Q: The target is a uracil-DNA glycosylase-like domain-containing protein: MRVGDRVRCVDFPCVDVNKEAYIIPNIILDPQAIRAMVVSEAAPQKASDNYYSGGSSLFEETTVQAFRDAGLDVRTLGELVERGFYFTTAVKCGKVGYGVGSDSIRACSRLLEEEFKLFPQLKVVMLMGDVAIKAFNDLVRSRGGKRVIPAGSTYKIRGTPYYYGGIRTFPSYLQAGPSFLIEKSKRRMIGEDIREALRILDVKD

The starting binder is a nanobody: DVQLVESGGGLVQPGGSLRLSCAASESPQSEDFMAWYRQGPGEQRELVAVIIIWDAFAYADSVKGRFTISRDNAKNMVYLLMSNLRPEDTAVYYCNREFKAPWGQGTQVTVSS

A model of the two together, with the target as the first chain:
């Protein structure tokens, strides 16, 4: 199954994003094999930095390293997909400045919901940064539920297990891009959170 | 392939300031990340500042509030303004494009009383 055949933005309603950086994950996968969904914040400014861009993209390199920090001996994003991990951004367009506005996050959470519905075997969702956390809470609300991740700093709330139905959800920090390279304390905490996800999923070398 | 030449290092007293410069052989794309790394004696190279387009993107905690990264695309230059320097800032400083090879020769900064 190709994800881009099932998920696309139709009306491009957002006003505070770089729409020229719009991208849907370019991947063919078995939706029954996906057990974890890892959500980062926004599309990169350069399409060649995104997930699934032929190997040596910035998002792939930092993500693979985050899983290696957690103790998994993997070399490529493709190996993680084979282990049942799907990688995406909460916002499918690029940032214009430092952040993305609440209305744009909510609007784009409709696409995240379409991705979420592709994977009937999900056991884990990892929310890598505040944009991803908000997008997932918006997704849950649009499905008639109450928010899953409470308000508060990620440092204070990340230690508590949260669930959406039977799906364990992790509020964590951004693993994709330069933030991972420069924020050493957050990098360590990302590794802790991924290690717990690997344990829950019983993923071994 | 873009060649990067660092300059502006030197010996400075604690509390002093320096401005490092990075000359690129070709104009970097505005979407390229440009960065400064440093490597102290016996240490691994560490990332200290990152810039994209015209805005500083991030700083290492150890340099926040003291270092400022900037770029001048018309001159193919990236700068690191270092103020309130400390002995632990002593290192070879490297300019970098896109967080990967090639690396320049670097410029030595020594902070000593």
């Amino acid at each position: 199954m190709r994800v881009g055949d099932r998920v696309r933005c139709v009306d491009f309603p957002c006003v505070d994003v770089n729409k020229e950086a719009y991208i849907i994950p370019n991947i063919i996968l078995d939706p029954q094999a996906i057990r974890a969904m890892v959500v980062s914040e926004a599309a990169p400014q350069k399409a060649s930095d995104n997930y699934y861009s032929g190997g040596s993209s910035l998002f792939e390199e930092t993500t693979v390293q985050a899983f290696r920090d957690a103790g998994l001996d993997v070399r490529t994003l493709g190996e993680l997909v084979e282990r049942g991990f799907y990688f995406t951004t909460a916002v499918k367009c690029g940032k214009v400045g430092y952040g993305v506005g609440s209305d744009s996050i909510r609007a784009c959470s409709r696409l995240l919901e379409e991705e979420f519905k592709l994977f009937p075997q999900l056991k884990v969702v990892m929310l890598m940064g505040d944009v991803a956390i908000k997008a997932f809470n918006d997704l849950v609300r649009s499905r008639g539920g109450k928010r899953v991740i409470p308000a508060g700093s990620t440092y204070k709330i990340r230690g508590t297990p949260y669930y959406y139905g039977g799906i364990r959800t992790f509020p964590s920090y951004l693993q994709a891009g330069p933030s991972f390279l420069i924020e050493k304390s957050k990098r360590r905490m990302i590794g802790e959170d991924i290690r717990e996800a690997l344990r829950i999923l019983d993923v071994k070398d | 392939d873009v060649q990067l030449v660092e300059s502006g290092g030197g010996l400075v007293q604690p509390g002093g300031s320096l401005r490092l410069s990075c000359a690129a052989s070709e104009s970097p794309q505005s979407e390229d990340f440009m960065a400064w790394y440093r490597q102290g004696p016996g240490e691994q190279r560490e990332l200290v500042a990152v810039i994209i387009i015209w805005d500083a993107f991030a700083y290492a905690d150890s340099v926040k509030g003291r270092f400022t990264i900037s770029r001048d695309n018309a001159k193919n230059m990236v700068y690191l303004l270092m103020s309130n320097l400390r002995p632990e800032d002593t290192a070879v400083y490297y300019c970098n494009r896109e967080f990967k090879a090639p690396w320049g020769q670097g410029t030595q900064v020594t902070v000593s009383s």

How does it sit on the target?

A: All structures and binding outcomes here are computed, not measured. Numbering runs sequentially along each chain, without an antibody scheme.

The binder's Phe33 and Phe99 rest against target Leu58 and Pro178, with Phe99 also reaching Leu181. Binder Leu47, Phe57 and Ala58 add nonpolar contacts along the target helix carrying Pro178, Leu181 and Ile182. Target Lys46 lies against binder Glu31 and forms salt bridges with Asp32 and Glu98. Binder Asp61 and Glu98 sit near like charges, target Glu183 and Asp49 respectively.

Q: Would E31K+A56N likely compromise the binder's hold?

A: Unlikely; the hold would probably tighten, making this the current lead. In CDR1, Lys31 keeps the contact with target Lys46 and adds Gln45. In CDR2, Asn56 reaches target Tyr98, where alanine had no steady partner. Binder Ile52 takes over from Phe57 at target Pro178, and binder Ile53 meets Gln45. Either mutation could supply the gain.

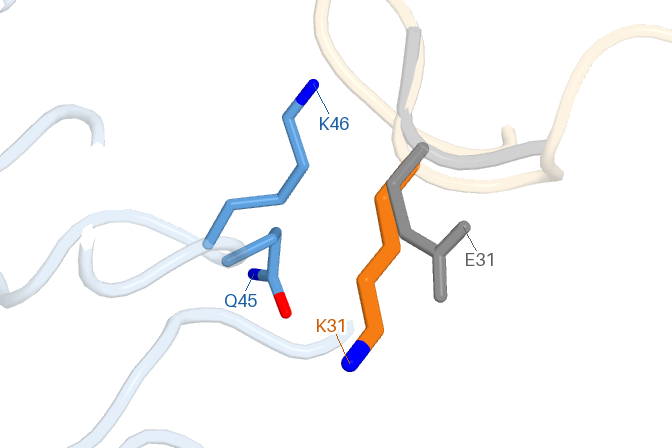
E31K beside target Gln45 and Lys46, with the old side chain gray, the new one orange and target residues blue. The close-ups each come from a single predicted structure, whose polar contacts are dashed; some don't hold up in repeat predictions, and the text doesn't count them.

Q: Is binding worse or better with A58L?

A: Better, by prediction, so it is carried forward. Alanine touches only target Ile182, whereas leucine spans Pro178 and Ile182, plausibly burying more of that nonpolar surface.

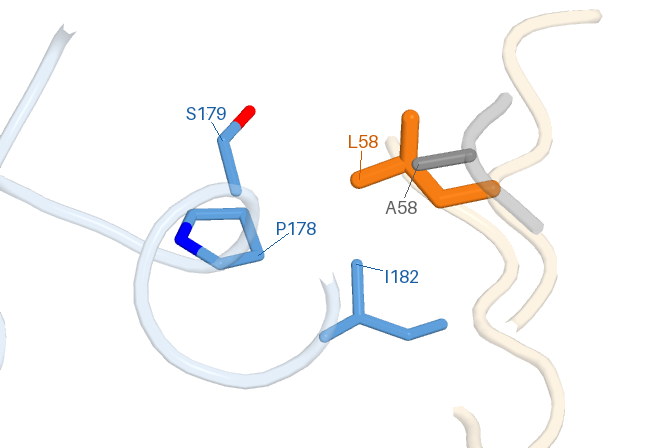
A58L with target Pro178, Ser179 and Ile182.

Q: Is F99L an upgrade?

A: No, a large predicted downgrade. Phe99, in CDR3, lies against target Leu58, Pro178 and Leu181, but the mutant cannot be placed reliably on the target. Leucine is also hydrophobic, so the ring's size and flat shape may be what counts.

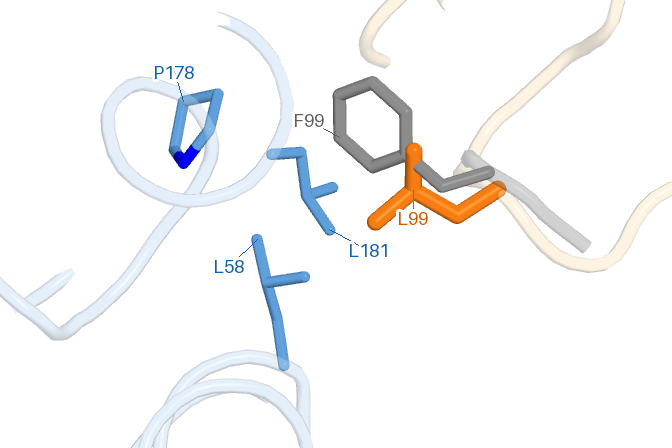
F99L overlaid on the earlier pose, with target Leu58, Pro178 and Leu181.

Q: Can you tell me whether D55N+F99Y damages the interface?

A: Yes, binding likely suffers badly, and no dependable arrangement emerges. In the current lead, binder Asp55 has a backbone hydrogen bond with target Tyr98. Asparagine removes its charge, while tyrosine at 99 brings a hydroxyl to the nonpolar patch. This pair alone cannot assign blame.

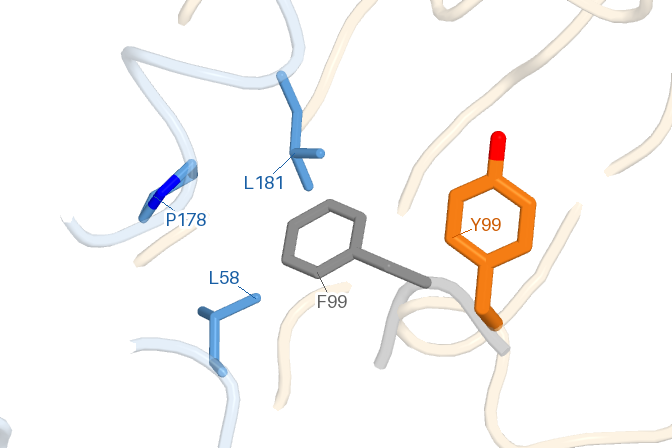
F99Y overlaid on the earlier pose, with target Leu58, Pro178 and Leu181.

Q: Would N56R+L58Y likely loosen the hold?

A: Yes, probably severely. Binder Asn56 normally meets target Tyr98, and binder Leu58 covers Pro178 and Ile182, but this mutant's placement is uncertain. Both replacements are bulkier, so crowding at either site is possible.

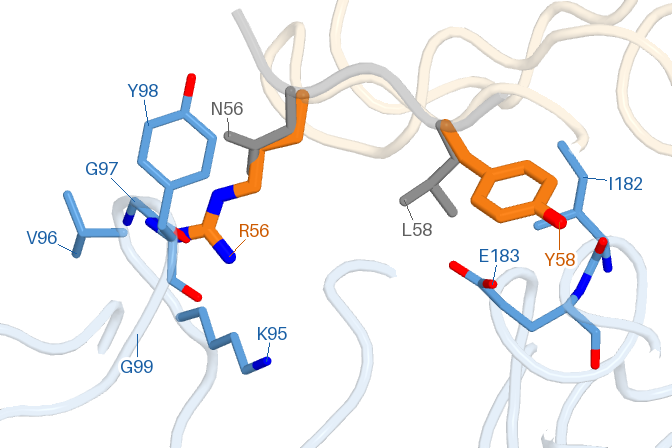
N56R+L58Y overlaid on the earlier pose, with target Lys95 through Gly99, Ile182 and Glu183.

Q: Does W54R+N56Y make binding worse or better?

A: Far worse in the prediction, with no convincing bound position. Binder Trp54 only grazes target Val96, so losing that contact explains little. The added positive charge, or a large ring replacing Asn56 beside target Tyr98, might disturb the loop's fit.

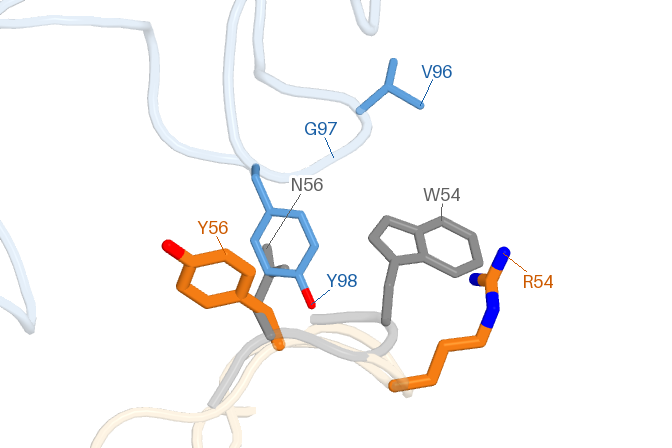
W54R+N56Y overlaid on the earlier pose, with target Val96, Gly97 and Tyr98.

Q: Is F57P an upgrade?

A: Yes, a predicted upgrade, and it joins the current lead. Neither residue at 57 steadily contacts the target here. Nearby, binder Trp54 gains target Asn18 and Gln45, and binder Ile52 replaces Ile53 against Gln45, although a salt bridge from binder Glu46 to target Lys184 is lost. Proline restricts the backbone and may help by shaping CDR2.

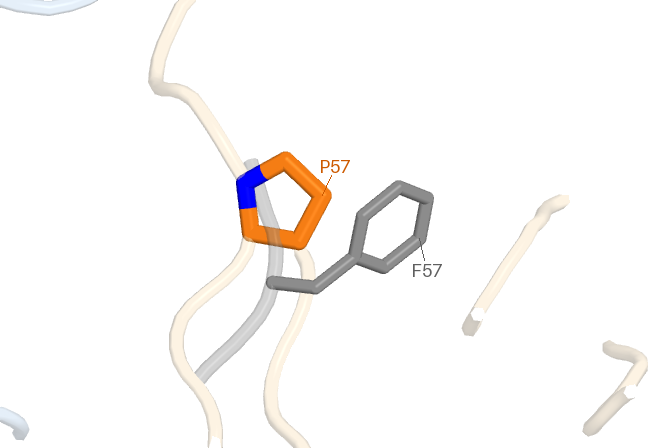
F57P, with no target residue close enough to draw.

Q: Could you say whether D55F+Y59F harms the interface?

A: Yes, binding likely suffers greatly, and the mutant has no trustworthy placement. Binder Asp55 now hydrogen-bonds to target Gln45 and lies against Lys95, while binder Tyr59 merely brushes Ile182. Phenylalanine's side chain cannot make that hydrogen bond, a possible cause, though the mutations are not separated.

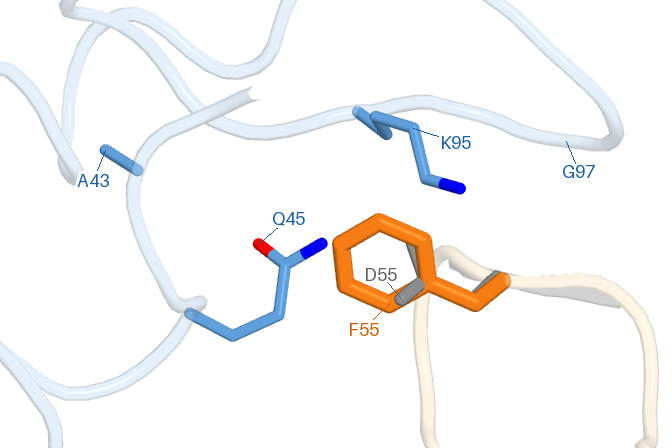
D55F overlaid on the earlier pose, with target Ala43, Gln45, Lys95 and Gly97.

Q: Would V50L likely compromise the hold?

A: Yes, likely by a wide margin. Binder Val50 only skims target Pro178 and Ile182, yet leucine leaves the bound arrangement unresolved. Those light contacts do not explain the loss; perhaps there is no room for a longer side chain.

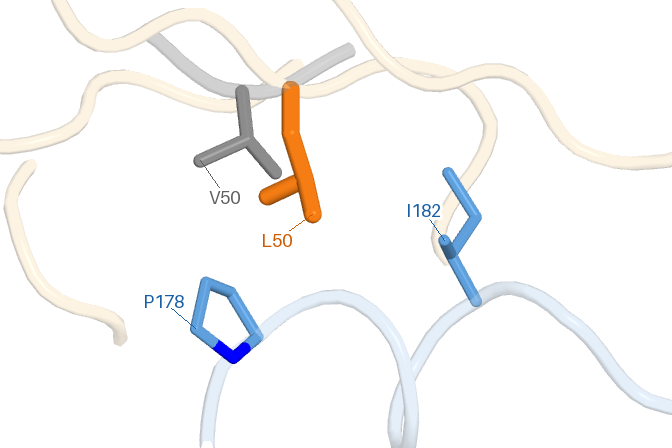
V50L with target Pro178 and Ile182.

Q: Is binding worse or better with I53V+Y59F?

A: Neither; predicted binding is about unchanged, so the current lead stays. Valine loses Ile53's faint contact with target Gln45, Phe59 brushes target Ile182 as tyrosine does, and binder Glu46 regains its bridge to Lys184. Tolerance of Y59F here casts suspicion on D55F in the earlier pair.

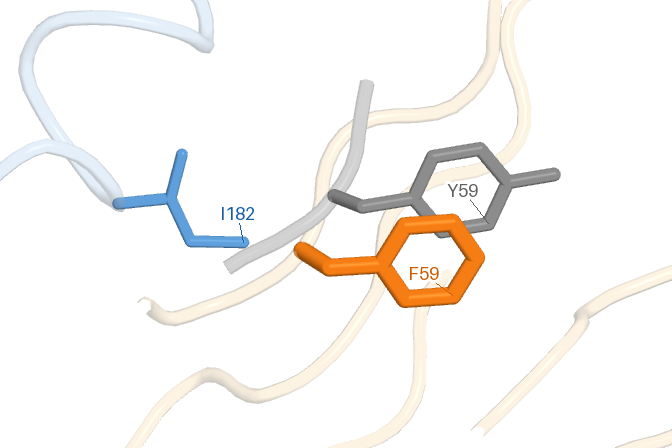
Y59F with target Ile182.

Q: Is D32Q+N56M an upgrade?

A: No, a steep computed downgrade. Gln32 still touches target Lys46 and hydrogen-bonds to its backbone, but Asp32's salt bridge is gone. Met56 keeps target Tyr98 while losing Gly97, which Asn56 now also contacts. Among other shifts, binder Lys31 leaves Lys46, and binder Asp55 trades its Gln45 hydrogen bond for a bridge to Lys95. Losing the charge at 32 may be costly, though it is not isolated.

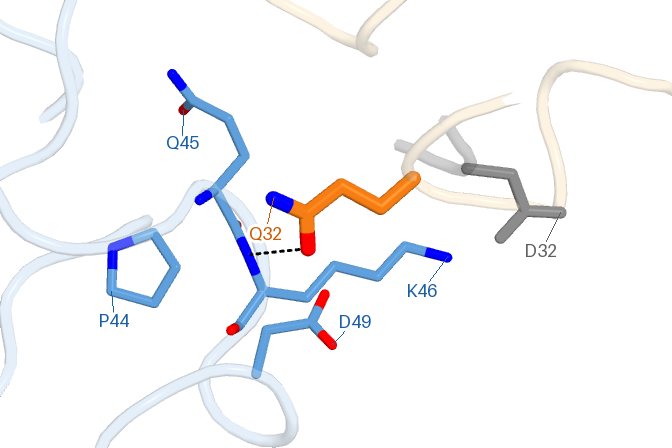
D32Q with target Pro44, Gln45, Lys46 and Asp49.

Q: Can you tell me whether N56T+F99W damages the interface?

A: Yes, binding likely suffers heavily. Trp99 keeps target Leu58 and Leu181 and adds a hydrogen bond to Glu61, but loses Pro178. Thr56 gives up target Gly97 and Tyr98, while binder Trp54 leaves Asn18 and gains Val96 and Gly97. The new contacts apparently cannot offset the losses.

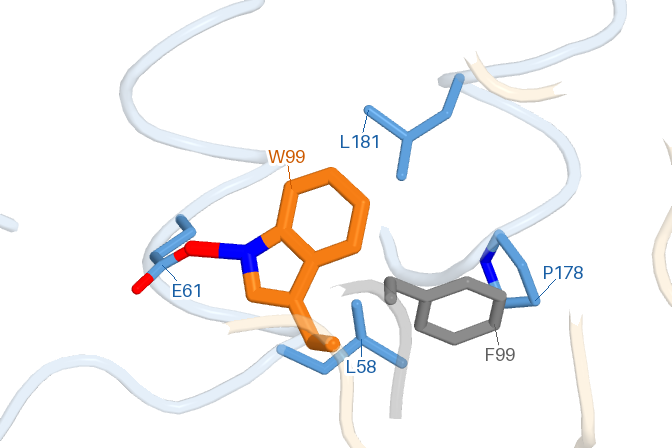
F99W with target Leu58, Glu61, Pro178 and Leu181.

Q: Would F33W+N56E likely weaken the hold?

A: Unlikely; it probably stays about the same, and neither mutation is kept. Trp33 retains target Leu58 and Pro178 and adds a hydrogen bond to Asp49, which phenylalanine's ring cannot offer. Glu56 keeps target Tyr98 but loses Gly97. Gains and losses may cancel, or both may be small.

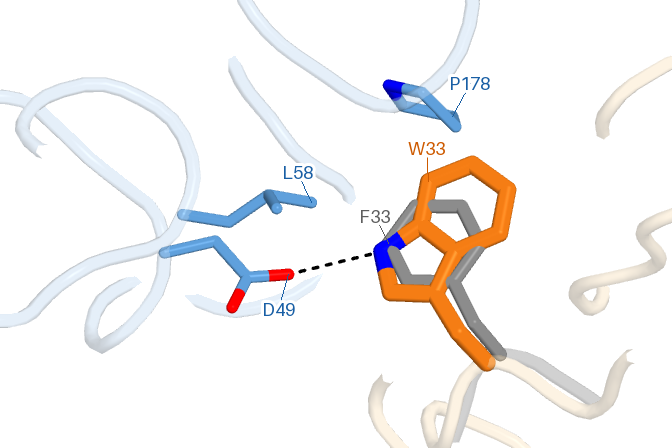
F33W with target Asp49, Leu58 and Pro178.

Q: Is binding worse or better with N56L?

A: Neither, by prediction, so Asn56 stays. Leucine meets the same target residues, Gly97 and Tyr98, and binder Glu46 bridges to Lys184 again. Since the two side chains are similar in size, fit may matter more than polarity here.

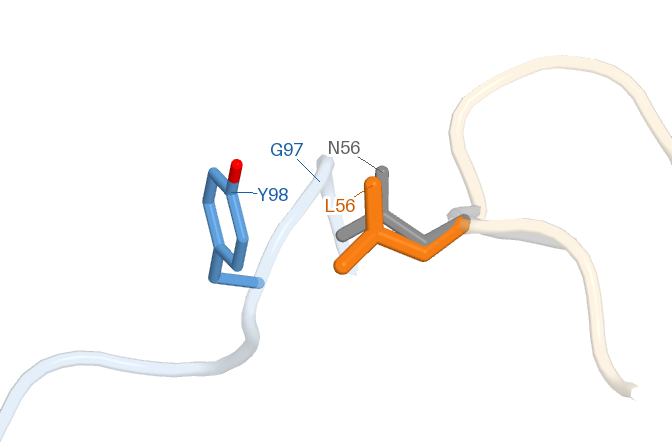
N56L with target Gly97 and Tyr98.

Q: Is F99Y alone an upgrade?

A: No, a major predicted downgrade. Phenylalanine's contacts with target Leu58, Pro178 and Leu181 give way to an uncertain placement. The added hydroxyl may crowd the patch or be buried without a partner. This could account for the D55N+F99Y result, though it does not clear D55N.

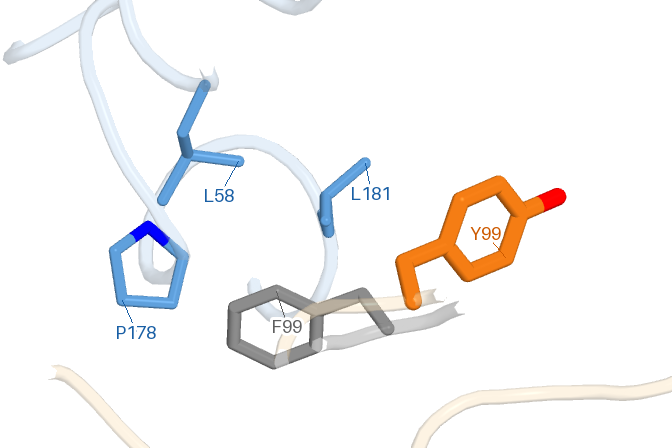
F99Y laid onto the earlier pose, beside target Leu58, Pro178 and Leu181.

Q: Could you say whether I52Q+W54L damages the interface?

A: No, it likely benefits binding, and this mutant becomes the current lead. Gln52 touches target Gln45 as isoleucine does. Leu54 keeps tryptophan's contacts with target Asn18 and Gln45 and its backbone-to-backbone hydrogen bond with Gly97. Unchanged contacts do not explain the gain, though less hydrophobic bulk may suit these polar neighbors.

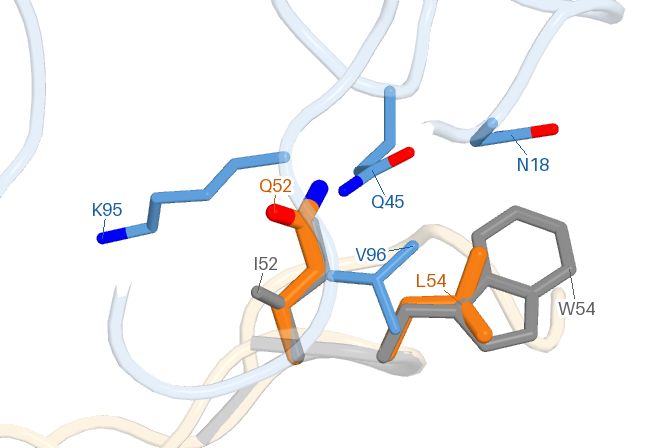
I52Q+W54L with target Asn18, Gln45, Lys95 and Val96.

Q: Would Y59M likely compromise the hold?

A: Unlikely; the hold probably stays much the same, so Tyr59 remains. Both residues only graze target Ile182. Binder Asp55 swaps its Gln45 hydrogen bond for a salt bridge with target Lys95, binder Asn56 hydrogen-bonds to that lysine, and binder Ala60 meets Ile182, without evident net benefit.

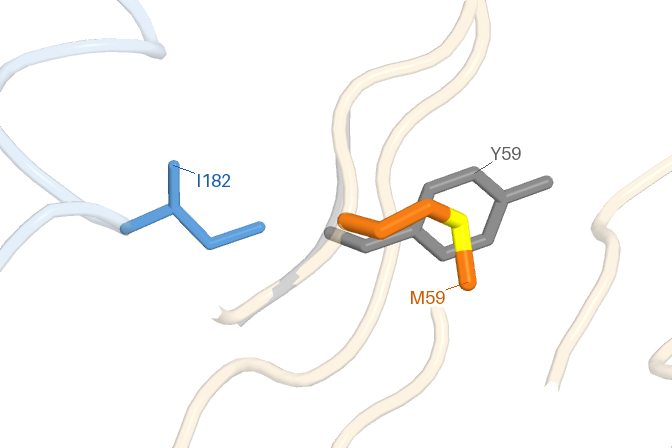
Y59M with target Ile182.

Q: Which design is best overall?

A: The one carrying E31K+I52Q+W54L+A56N+F57P+A58L, which has a confidently modelled interface and is predicted to bind far better than the start: DVQLVESGGGLVQPGGSLRLSCAASESPQSKDFMAWYRQGPGEQRELVAVIQILDNPLYADSVKGRFTISRDNAKNMVYLLMSNLRPEDTAVYYCNREFKAPWGQGTQVTVSS

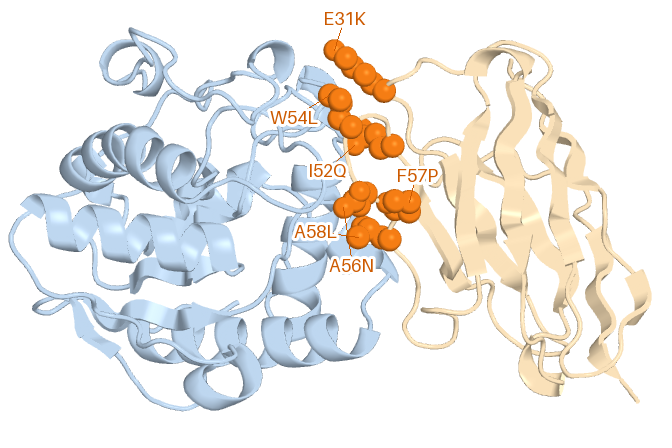
The whole final complex, with the target pale blue, the binder pale orange and side chains that differ from the start as orange spheres.

Q: What does this target want from a binder?

A: The predictions favor closely fitted nonpolar side chains over target Leu58, Pro178, Leu181 and Ile182, supplied by binder Phe33, Leu47, Leu58 and Phe99. At binder position 99, phenylalanine fares far better than leucine or tyrosine, and at 58 leucine beats alanine.

On the target's loops, they favor acidic binder residues at 32 and 98 to pair with Lys46, and a hydrogen-bonding Asp55 beside Gln45. Binder Gln52 and Leu54 are favored as a pair, with Pro57 probably shaping their loop. Lys31 lies against target Lys46, and a medium-sized asparagine or leucine at 56 suits target Gly97 and Tyr98.

They argue against replacing binder Phe99 or enlarging Val50 to leucine. With less certainty, because those mutations come in pairs, they also discourage removing the acids at 32 and 55, placing arginine at 54, or putting tyrosine at 58 or very bulky residues at 56. An extra hydrogen bond or salt bridge does not by itself ensure better predicted binding.